# Side-chain replacements in an antibody Fv against a Desulfovibrio MucR family regulator

Target, a MucR family transcriptional regulator (possibly a single domain): MDDYLKEALEIARAQAGVRVMTEDQIATFIQKLAQSIRSVAEGEVSFDGDSAELVEEARKSIKEKSVTCLECGKTFKILTKRHLAGHGLDMASYKEKWGLKKDVPLVCKSLQRERRRKMKDMRLWEKRRKAK

Starting Fv: VH: EVQLQESGPSLVKPSQTLSLTCSVTGDSITSRGWSWIRKFPGNKLEYMGYISSDGGAYYHPSLKSRISITRDTSKNQHYLQLSSVTTEDTATYYCANIDLEYWGEGTLVTVSA VL: DIVLTQSPATLSVTPGDSVSLSCRASQSVDKLLHWYQQKSHESPRLLIKYADTLESGIPSRFSGSGSGTDFTLSINSVETEDFGMYFCQQNEEDPDTFGGGTKLEIK

Co-folded model of the target and the binder:
């Protein structure tokens, strides 16, 4: 474990030179990376398993009241194309880089539900109008 | 704490190039994108463009032929150049982060003969 | 470009009054409408993000509402430090655009 943690810390140090991360993001990244290095070294886990864990971590960036930009750790209600352009990315390239599906909205979950509720209410209004 | 400070000449003659510097302290200019905005007499704000963390630039279409946004990472500064200025370019010029959350103090540039 | 129309152009009030400032977009900007305050000789200060989210450090007497094309900034019980210019800004579509501003002044 100490050897794997040391290797993970070296990779994290190199990453800190290319992006800004919160203290919690750094700690999570180091723990996940050390575990992945150990699994590969011991031959117990394929790289496909590590890809699934990274996708789940990217999905966790979209929370109830916020969306965290995985490039810099900054939080938003809506992660905009302008903010991503500041990292040299667009919506498509950001989602591809972090393993998010193309149709995932970069919007906090509360706003996603509000949009869905408004659409449901509109459809109910349309049903009543049609039943006339 | 991130701080931004604009500097440069306060008076520029028509047809010359307006050149401004944004000095950043408390953050590396390669860690995020940075914007330039100007405010005309009469309180009209105009977004001018940005430079991304990797050095790519975007310019407002109306300024595209006259504007350049560049940087010097060793000085932690980014720069605005606006060529062929007229009196209509008289404004207070601000730099800000790309999300427009924190702005410099602004510098008034007057274009006059 | 998306045009943001602010009204009224000037609002004269006495400290303690409650006020509402309007911003109307020429096309939907969803929730990507933000509010700034600019006092004399100062730079703009972000007040509200995403139409209704109060920026950290901004007094709770400020609030925002709206979605799509019609937005409101409300100030409950105006204080003397609140006088100045207020701007809305959208970043839904490039280029970012700003409203013409509302001047809040003492009556």

Residues are numbered sequentially along each chain. Antibody residues are labelled heavy or light, and all others belong to the target.

The site was rich in positive charge. Its helical portion presented Arg82, His83, Ala85 and Gly86, mainly to the heavy chain. Lys74 and Phe76 lay in strands, followed by a loop bearing Lys77, Ile78 and Thr80. The light chain covered this loop and reached the helical Leu111 and Arg115.

All structures and changes in binding described here were computed, not measured. Each trial altered the best design so far, the parent, and its replacements were carried forward only if predicted binding improved.

## Trial 1: light D30G/L32F/E92R

Light Asp30 formed a salt bridge with Arg115, light Leu32 lay against Ile78 and Thr80, and light Glu92 grazed Lys81. Predicted binding was greatly reduced, and no reliable complex emerged. Removing two carboxylates and adding an arginine probably suited the basic surface poorly.

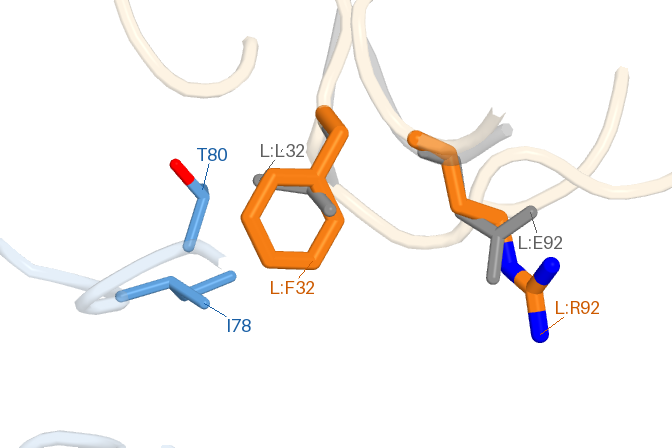
Light L32F/E92R on the parent's pose near Ile78 and Thr80, with old side chains gray, new ones orange and target residues blue. In every panel, a dashed line is a polar contact in that particular model; the description keeps to bonds found in a majority of the models.

## Trial 2: heavy S31T/S52G/I98Y, light Y50N

Heavy Ser31 brushed His87, heavy Ser52 met Gly86, and heavy Ile98 rested on Arg82 and Gly86. Light Tyr50 covered Phe76, Lys77 and Ile78, hydrogen-bonding to the Ile78 backbone. The set was predicted to be severely damaging, leaving the binding mode uncertain. Packing may have suffered at both helix and loop.

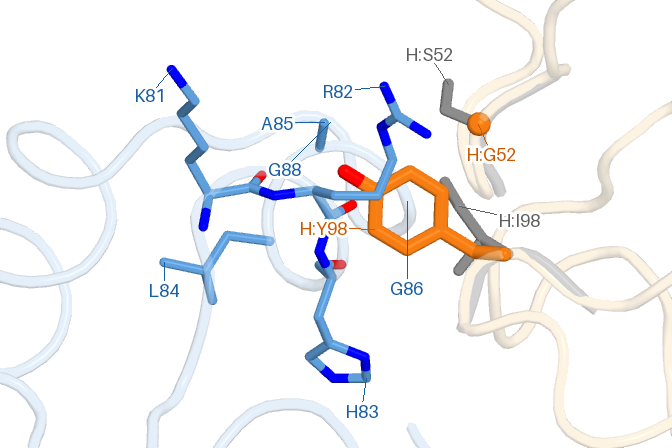
Heavy S52G/I98Y on the parent's pose, beside Arg82 and Gly86.

## Trial 3: heavy D54N/Y58F/I98T/E101V

Heavy Asp54 and heavy Tyr58 only skimmed Gly88 and Arg82, respectively, whereas heavy Ile98 pressed against the helix and heavy Glu101 paired with Lys74. Predicted binding was sharply reduced, with no dependable pose. Valine cannot form a salt bridge, and threonine offers less nonpolar surface than isoleucine; either could have contributed.

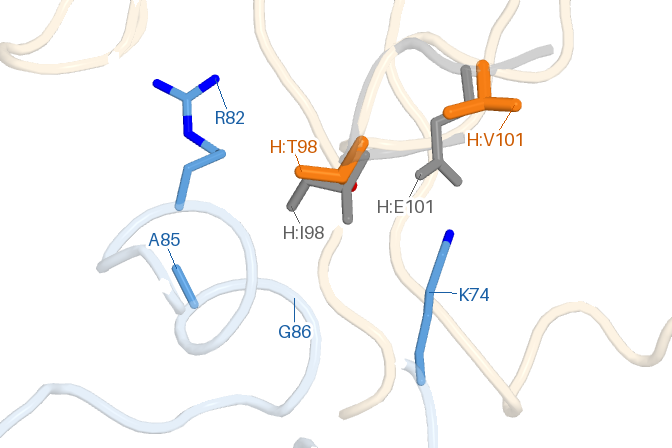
Heavy I98T/E101V on the parent's pose, with Lys74, Arg82 and Gly86.

## Trial 4: heavy I98W, light Y50W/D52Y

Aromatic side chains replaced heavy Ile98 at Arg82 and Gly86, light Tyr50 on the loop, and light Asp52, which paired with Lys77. The combination was predicted to be highly damaging, and the Fv could not be placed reliably. The tryptophans may have been too bulky for these closely packed positions.

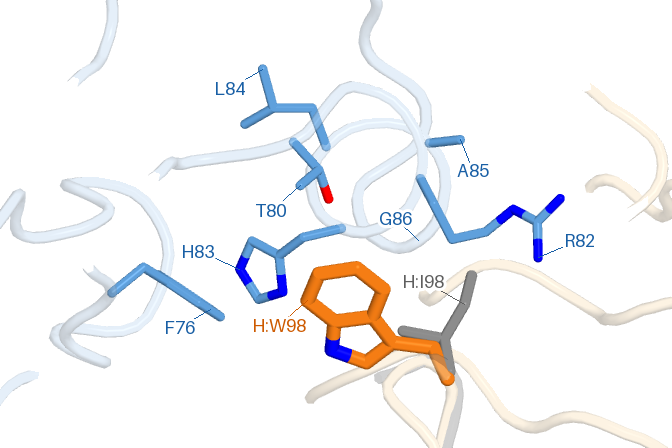
Heavy I98W on the parent's pose, near Arg82, His83 and Gly86.

## Trial 5: heavy Y50W/S53L, light Y50R

Heavy Tyr50 lay over Arg82 and Ala85, heavy Ser53 hydrogen-bonded to the Gly86 backbone, and light Tyr50 spanned Phe76 to Ile78. Predicted binding was much reduced, without a well-defined complex. Crowding at the helix and a positive charge introduced near Lys77 were both plausible causes.

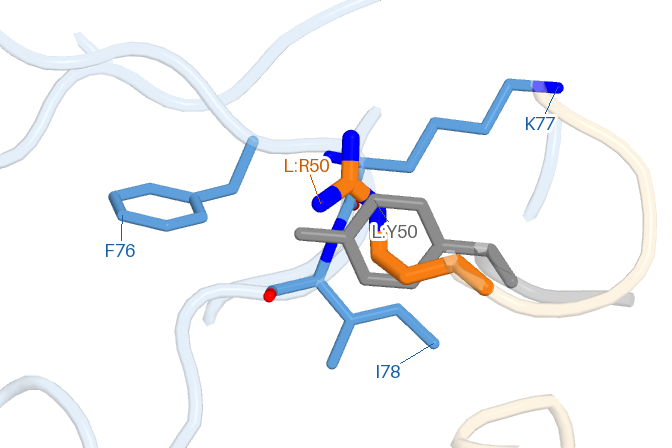
Light Y50R on the parent's pose, facing Phe76, Lys77 and Ile78.

## Trial 6: heavy S53T/D99N/E101W

Heavy Ser53 bonded to Gly86, while heavy Asp99 and heavy Glu101 both paired with Lys74. Heavy Asp99 also touched Phe76 and hydrogen-bonded to His83. The replacements were predicted to be tolerated, with no clear gain, so the parent stayed.

The pose, however, had changed. Heavy Thr53 bonded to Asp121, heavy Asn99 met Met122 and Trp125, and heavy Trp101 lay against Trp125, Glu126 and Arg129. The result therefore did not show that the original site could spare the acids.

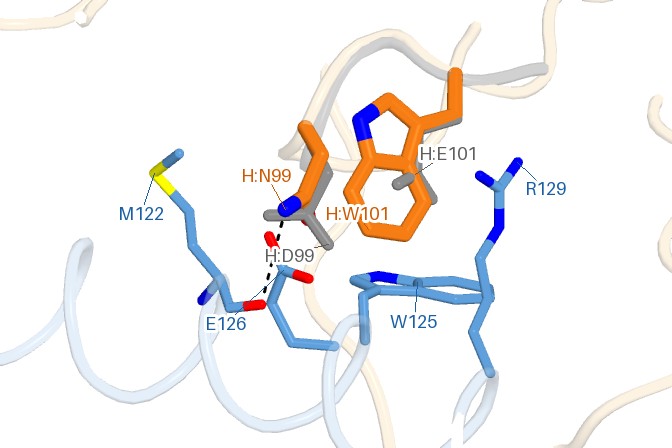
Heavy D99N/E101W near Met122, Trp125, Glu126 and Arg129, with the parent laid onto the variant's pose.

## Trial 7: heavy Y50S/S52T/I98D/E101W

Heavy Tyr50, Ser52 and Ile98 together enclosed Arg82, Ala85 and Gly86, and heavy Glu101 engaged Lys74. Here predicted binding was steeply reduced, and no credible pose was found. The likely cost was lost nonpolar packing, which an aspartate near Arg82 apparently could not repay.

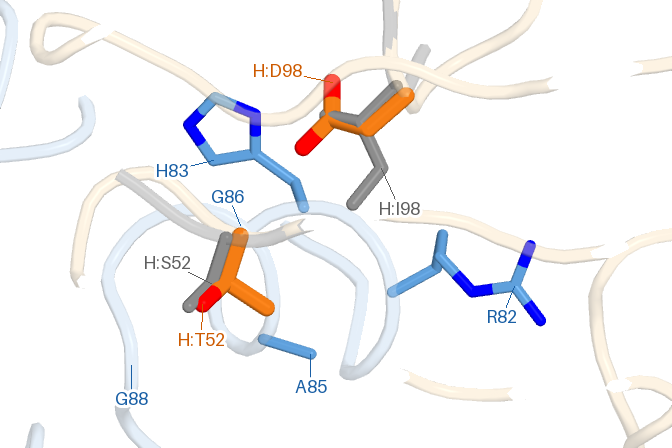
Heavy S52T/I98D on the parent's pose, around Arg82, Ala85 and Gly86.

## Trial 8: heavy S52F/D99Y, light Y50R/D94A

Heavy Ser52 adjoined Gly86, and light Tyr50 covered the loop. Heavy Asp99 bound Lys74 and His83, and light Asp94 paired with Arg82. These replacements were predicted to be strongly damaging, with the complex left unresolved. They combined two possible liabilities: a large ring beside Gly86 and a shift toward positive charge.

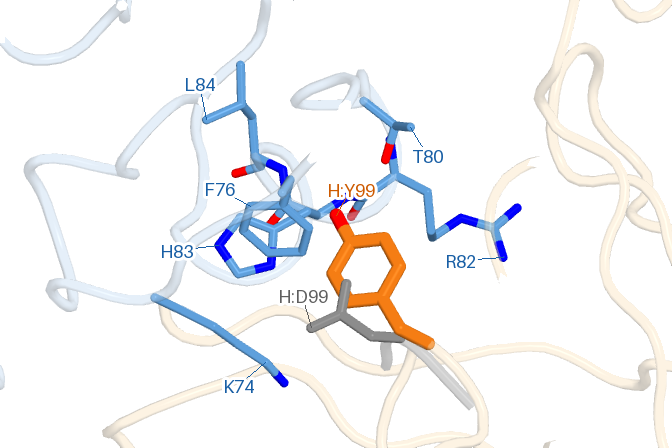
Heavy D99Y on the parent's pose, among Lys74, Phe76 and His83.

## Trial 9: heavy Y50D/D54T, light D52E/D96R

Heavy Tyr50 contacted Arg82 and Ala85, and heavy Asp54 grazed Gly88. Light Asp52 and light Asp96 formed salt bridges with Lys77 and Arg82, respectively. Predicted binding was drastically reduced, and no trustworthy pose remained. Arg82 probably lost its aromatic cover while acquiring a repulsive neighbour in light Arg96.

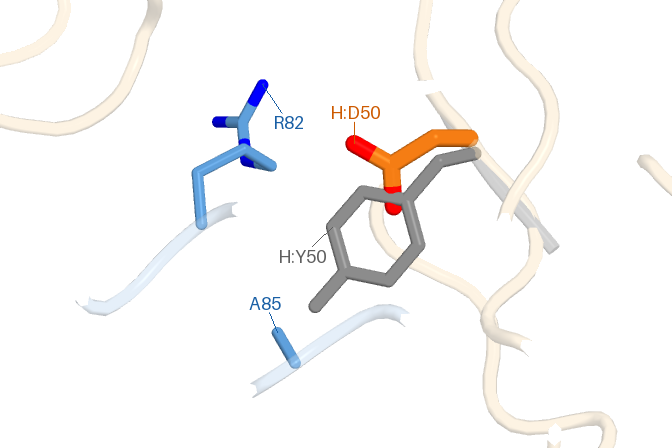
Heavy Y50D on the parent's pose, opposite Arg82 and Ala85.

## Trial 10: heavy E101D, light D52F/N91E

Heavy Glu101 paired with Lys74 and light Asp52 with Lys77, while light Asn91 scarcely reached Thr80. The set was predicted to be advantageous, and this variant became the parent.

Heavy Asp101 kept the Lys74 salt bridge. Light Glu91 hydrogen-bonded to Thr80 and lay against both it and Arg82, plausibly benefiting from its greater reach and negative charge. Light Phe52 just touched Leu111. The gain came despite losing the Lys77 salt bridge and the hydrogen bond from light Thr53 to that lysine, though no single replacement could be credited.

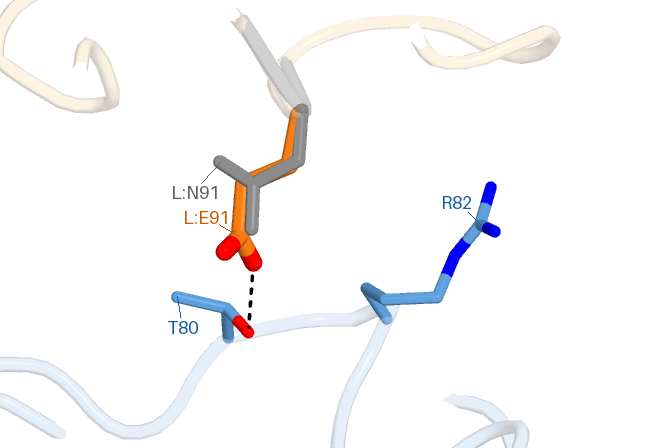
Light N91E beside Thr80 and Arg82, with the preceding design laid onto the variant's pose.

## Trial 11: heavy S52K/G55Y, light L32F

Heavy Ser52 sat against Gly86, heavy Gly55 had no lasting contact, and light Leu32 met Ile78 and Thr80. The outcome was a large reduction in predicted binding, with no convincing complex. As in trial 1, phenylalanine may have crowded the loop, but a long lysine beside Gly86 was equally suspect.

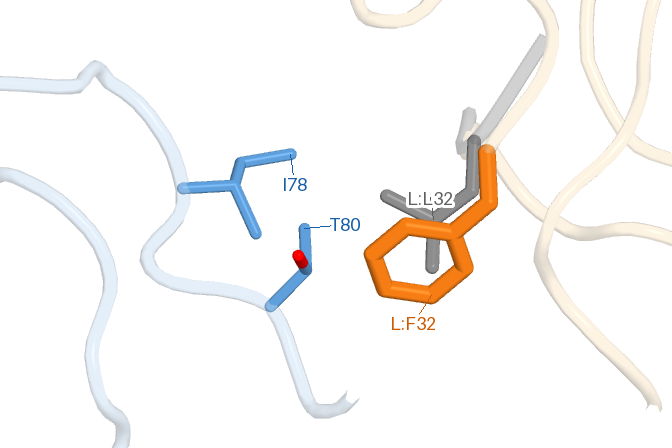
Light L32F on the parent's pose, next to Ile78 and Thr80.

## Trial 12: heavy S53A/D54K, light K31M/D94N

Heavy Ser53 bonded to Gly86 through both backbone and side chain, and heavy Asp54 skimmed Gly88. Light Lys31 lay near the like-charged Lys118, and light Asp94 paired with Arg82. Predicted binding was essentially unchanged, and the parent was retained.

Heavy Ala53 preserved the backbone bond, and heavy Lys54 brushed His87, Gly88 and Leu89. Light Met31 settled against Leu111, while light Asn94 lost hold of Arg82. Either the serine hydroxyl and that salt bridge mattered little, or methionine compensated by exchanging repulsion for packing.

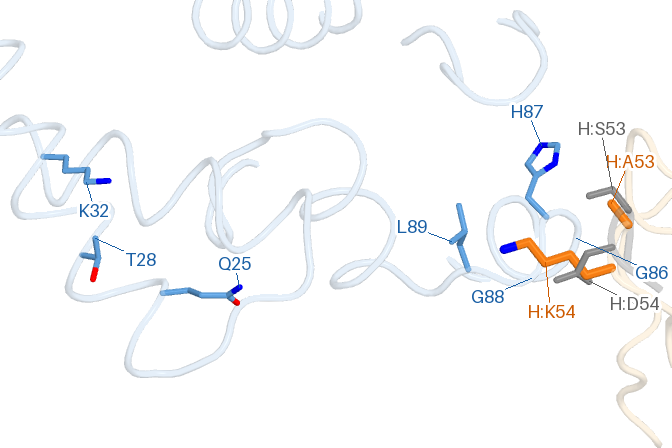
Heavy S53A/D54K alongside Gly86, His87, Gly88 and Leu89.

## Trial 13: heavy D54N/G56N, light D30N/Y50H

Heavy Asp54 bordered Gly88, and heavy Gly56 made no persistent contact. Light Asp30 paired with Arg115, and light Tyr50 covered Phe76 to Ile78. This variant was predicted to be damaging.

Heavy Asn54 grazed His87 and Gly88, but neither heavy Asn56 nor light Asn30 engaged the target. Light His50 touched Ile78 and Thr80, giving up Phe76, Lys77 and the backbone hydrogen bond. The missing Arg115 salt bridge and a more polar residue on the loop were reasonable explanations.

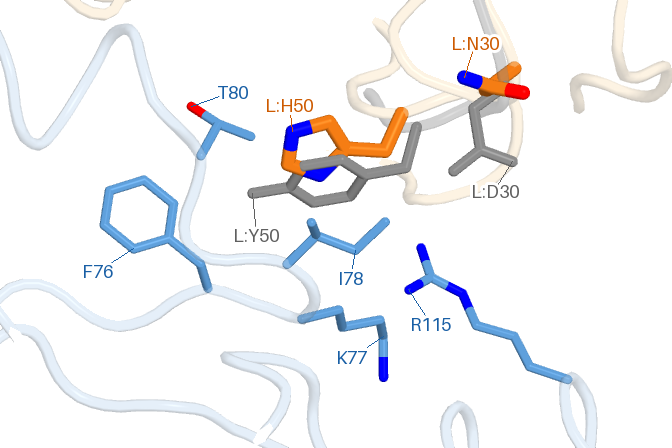
Light D30N/Y50H with Phe76, Lys77, Ile78, Thr80 and Arg115.

## Trial 14: heavy G33R/Y50D/G55Q, light Y50H

Heavy Gly33 shared a backbone hydrogen bond with Gly86, whereas heavy Gly55 had no stable contact. Heavy Tyr50 covered Arg82 and Ala85, and light Tyr50 the loop. Predicted binding was severely reduced, and the pose became indeterminate. Where two backbones approached so closely, there was probably no room for arginine.

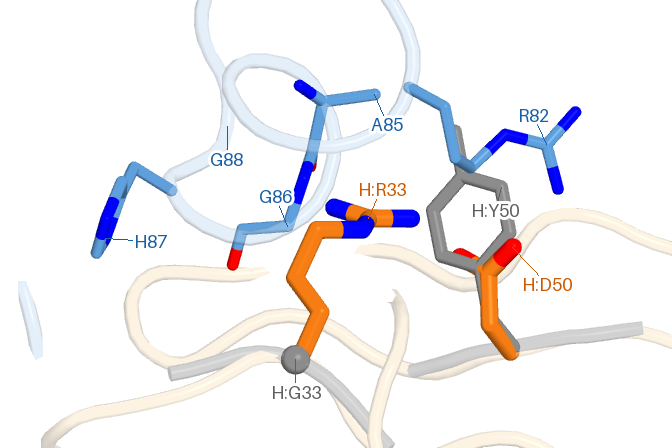
Heavy G33R/Y50D on the parent's pose, near Arg82, Ala85 and Gly86.

## Trial 15: heavy G33L, light D30S/Y50F/D96E

Heavy Gly33 bonded to Gly86, and light Tyr50 to the Ile78 backbone. Light Asp30 and light Asp96 paired with Arg115 and Arg82, respectively. The changes were predicted to be very damaging and yielded no reliable structure. Leucine, like arginine, may have obstructed the approach to Gly86, although the Arg115 partner was also removed.

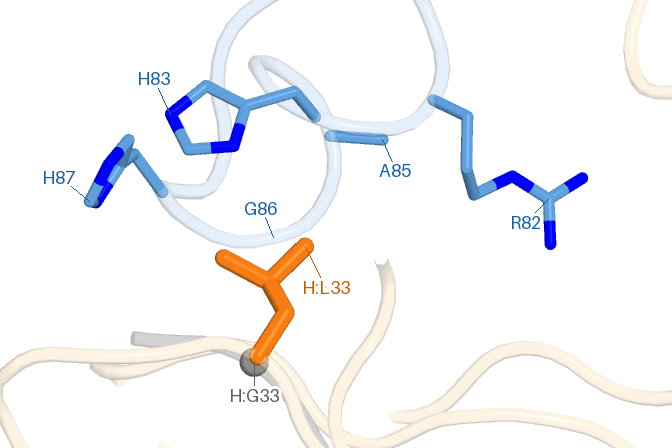
Heavy G33L on the parent's pose, close to Ala85, Gly86 and His87.

## Trial 16: heavy T30V/S31G/S53F/D54Q

Heavy Thr30 had no regular contact, heavy Ser31 brushed Cys72 and His87, heavy Ser53 bonded to Gly86, and heavy Asp54 grazed Gly88. Predicted binding was greatly reduced.

Yet the backbone of heavy Gly31 bonded to His87, heavy Phe53 kept the Gly86 backbone bond and leaned on His87, and heavy Gln54 met Gly88. Light Lys31 also reached Leu111, while heavy Val30 remained unengaged. The serine hydroxyl was gone, as in the tolerated trial 12, and the contacts did not explain so large a loss.

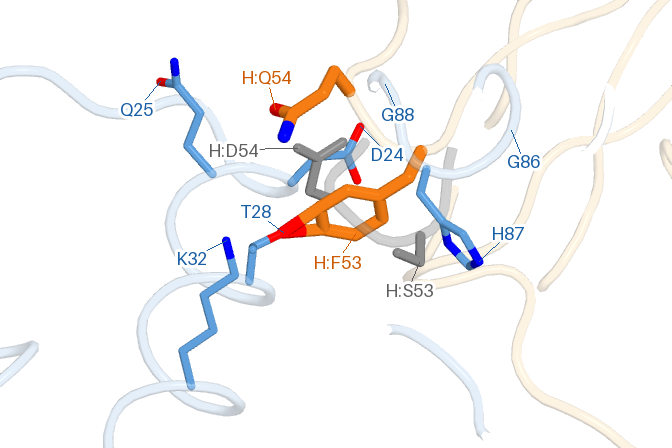
Heavy S53F/D54Q beside Gly86, His87 and Gly88.

## Trial 17: heavy S31I/W34Y, light Y50I/T53D

Heavy Ser31 skimmed Cys72 and His87, and heavy Trp34 made no sustained contact. Light Tyr50 covered Phe76 to Ile78 and bonded to the Ile78 backbone, while light Thr53 rested on Lys77. Predicted binding was improved, and these replacements were carried forward.

The backbone of heavy Ile31 bonded to His87, and heavy Arg32 gained a bond to the Cys72 backbone; heavy Tyr34 stayed out of contact. Light Ile50 lay against Lys77 and Ile78 without the tyrosine's hydrogen bond, and light Asp53 touched Lys77 without a salt bridge. Light Phe52 now pressed on Leu111, while light Leu32 lost Thr80. Closer nonpolar fit and added negative charge may have helped, but their contributions were not separated.

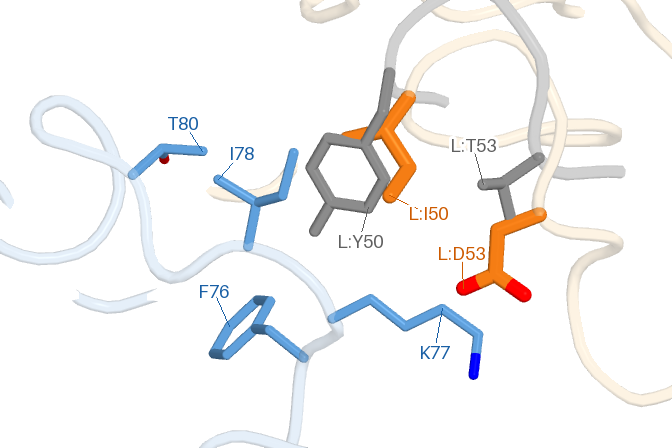
Light Y50I/T53D near Phe76, Lys77, Ile78 and Thr80.

## The resulting design

The best design came from trial 17 and carried heavy S31I/W34Y/E101D and light Y50I/D52F/T53D/N91E. Its predicted binding was greatly improved over the start, and its interface was modelled with confidence.

Final Fv: VH: EVQLQESGPSLVKPSQTLSLTCSVTGDSITIRGYSWIRKFPGNKLEYMGYISSDGGAYYHPSLKSRISITRDTSKNQHYLQLSSVTTEDTATYYCANIDLDYWGEGTLVTVSA VL: DIVLTQSPATLSVTPGDSVSLSCRASQSVDKLLHWYQQKSHESPRLLIKIAFDLESGIPSRFSGSGSGTDFTLSINSVETEDFGMYFCQQEEEDPDTFGGGTKLEIK

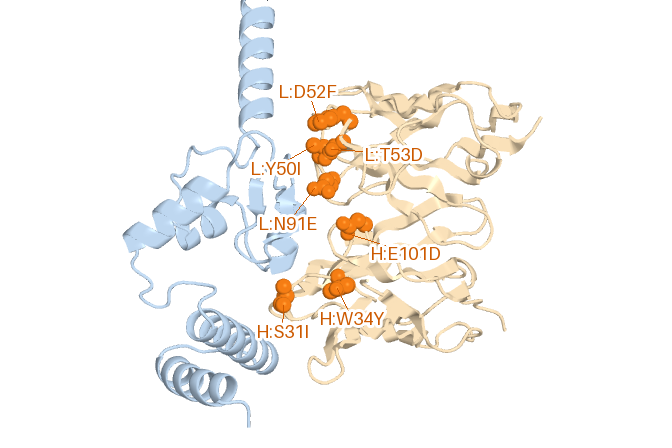
The whole final complex, target in pale blue and Fv in pale orange, with side chains that differ from the start as orange spheres.

## What the target wants from a binder

The predictions favored acids facing the basic residues: heavy Asp99 and Asp101 at Lys74, light Asp30 at Arg115, and light Asp96 and Glu91 near Arg82, the glutamate bonding to Thr80. Light Asp94 appeared more negotiable, and the Lys77 salt bridge could be given up.

At the helix, they favored heavy Tyr50 and Ile98 for packing, with heavy Tyr47 hydrogen-bonding to Arg82. Close approach to Gly86 went with small residues: glycine at heavy 33, serine at heavy 52, and serine or alanine at heavy 53. Over Lys77, Ile78 and Leu111, the preferred set was nonpolar, comprising light Leu32, Ile50 and Phe52.

The predictions argued against bulk around Gly86, acids in place of the helix-packing residues, and positive charge facing Arg82 or Lys77. Because every trial combined several replacements, these preferences remained inferences from sets rather than findings about single residues.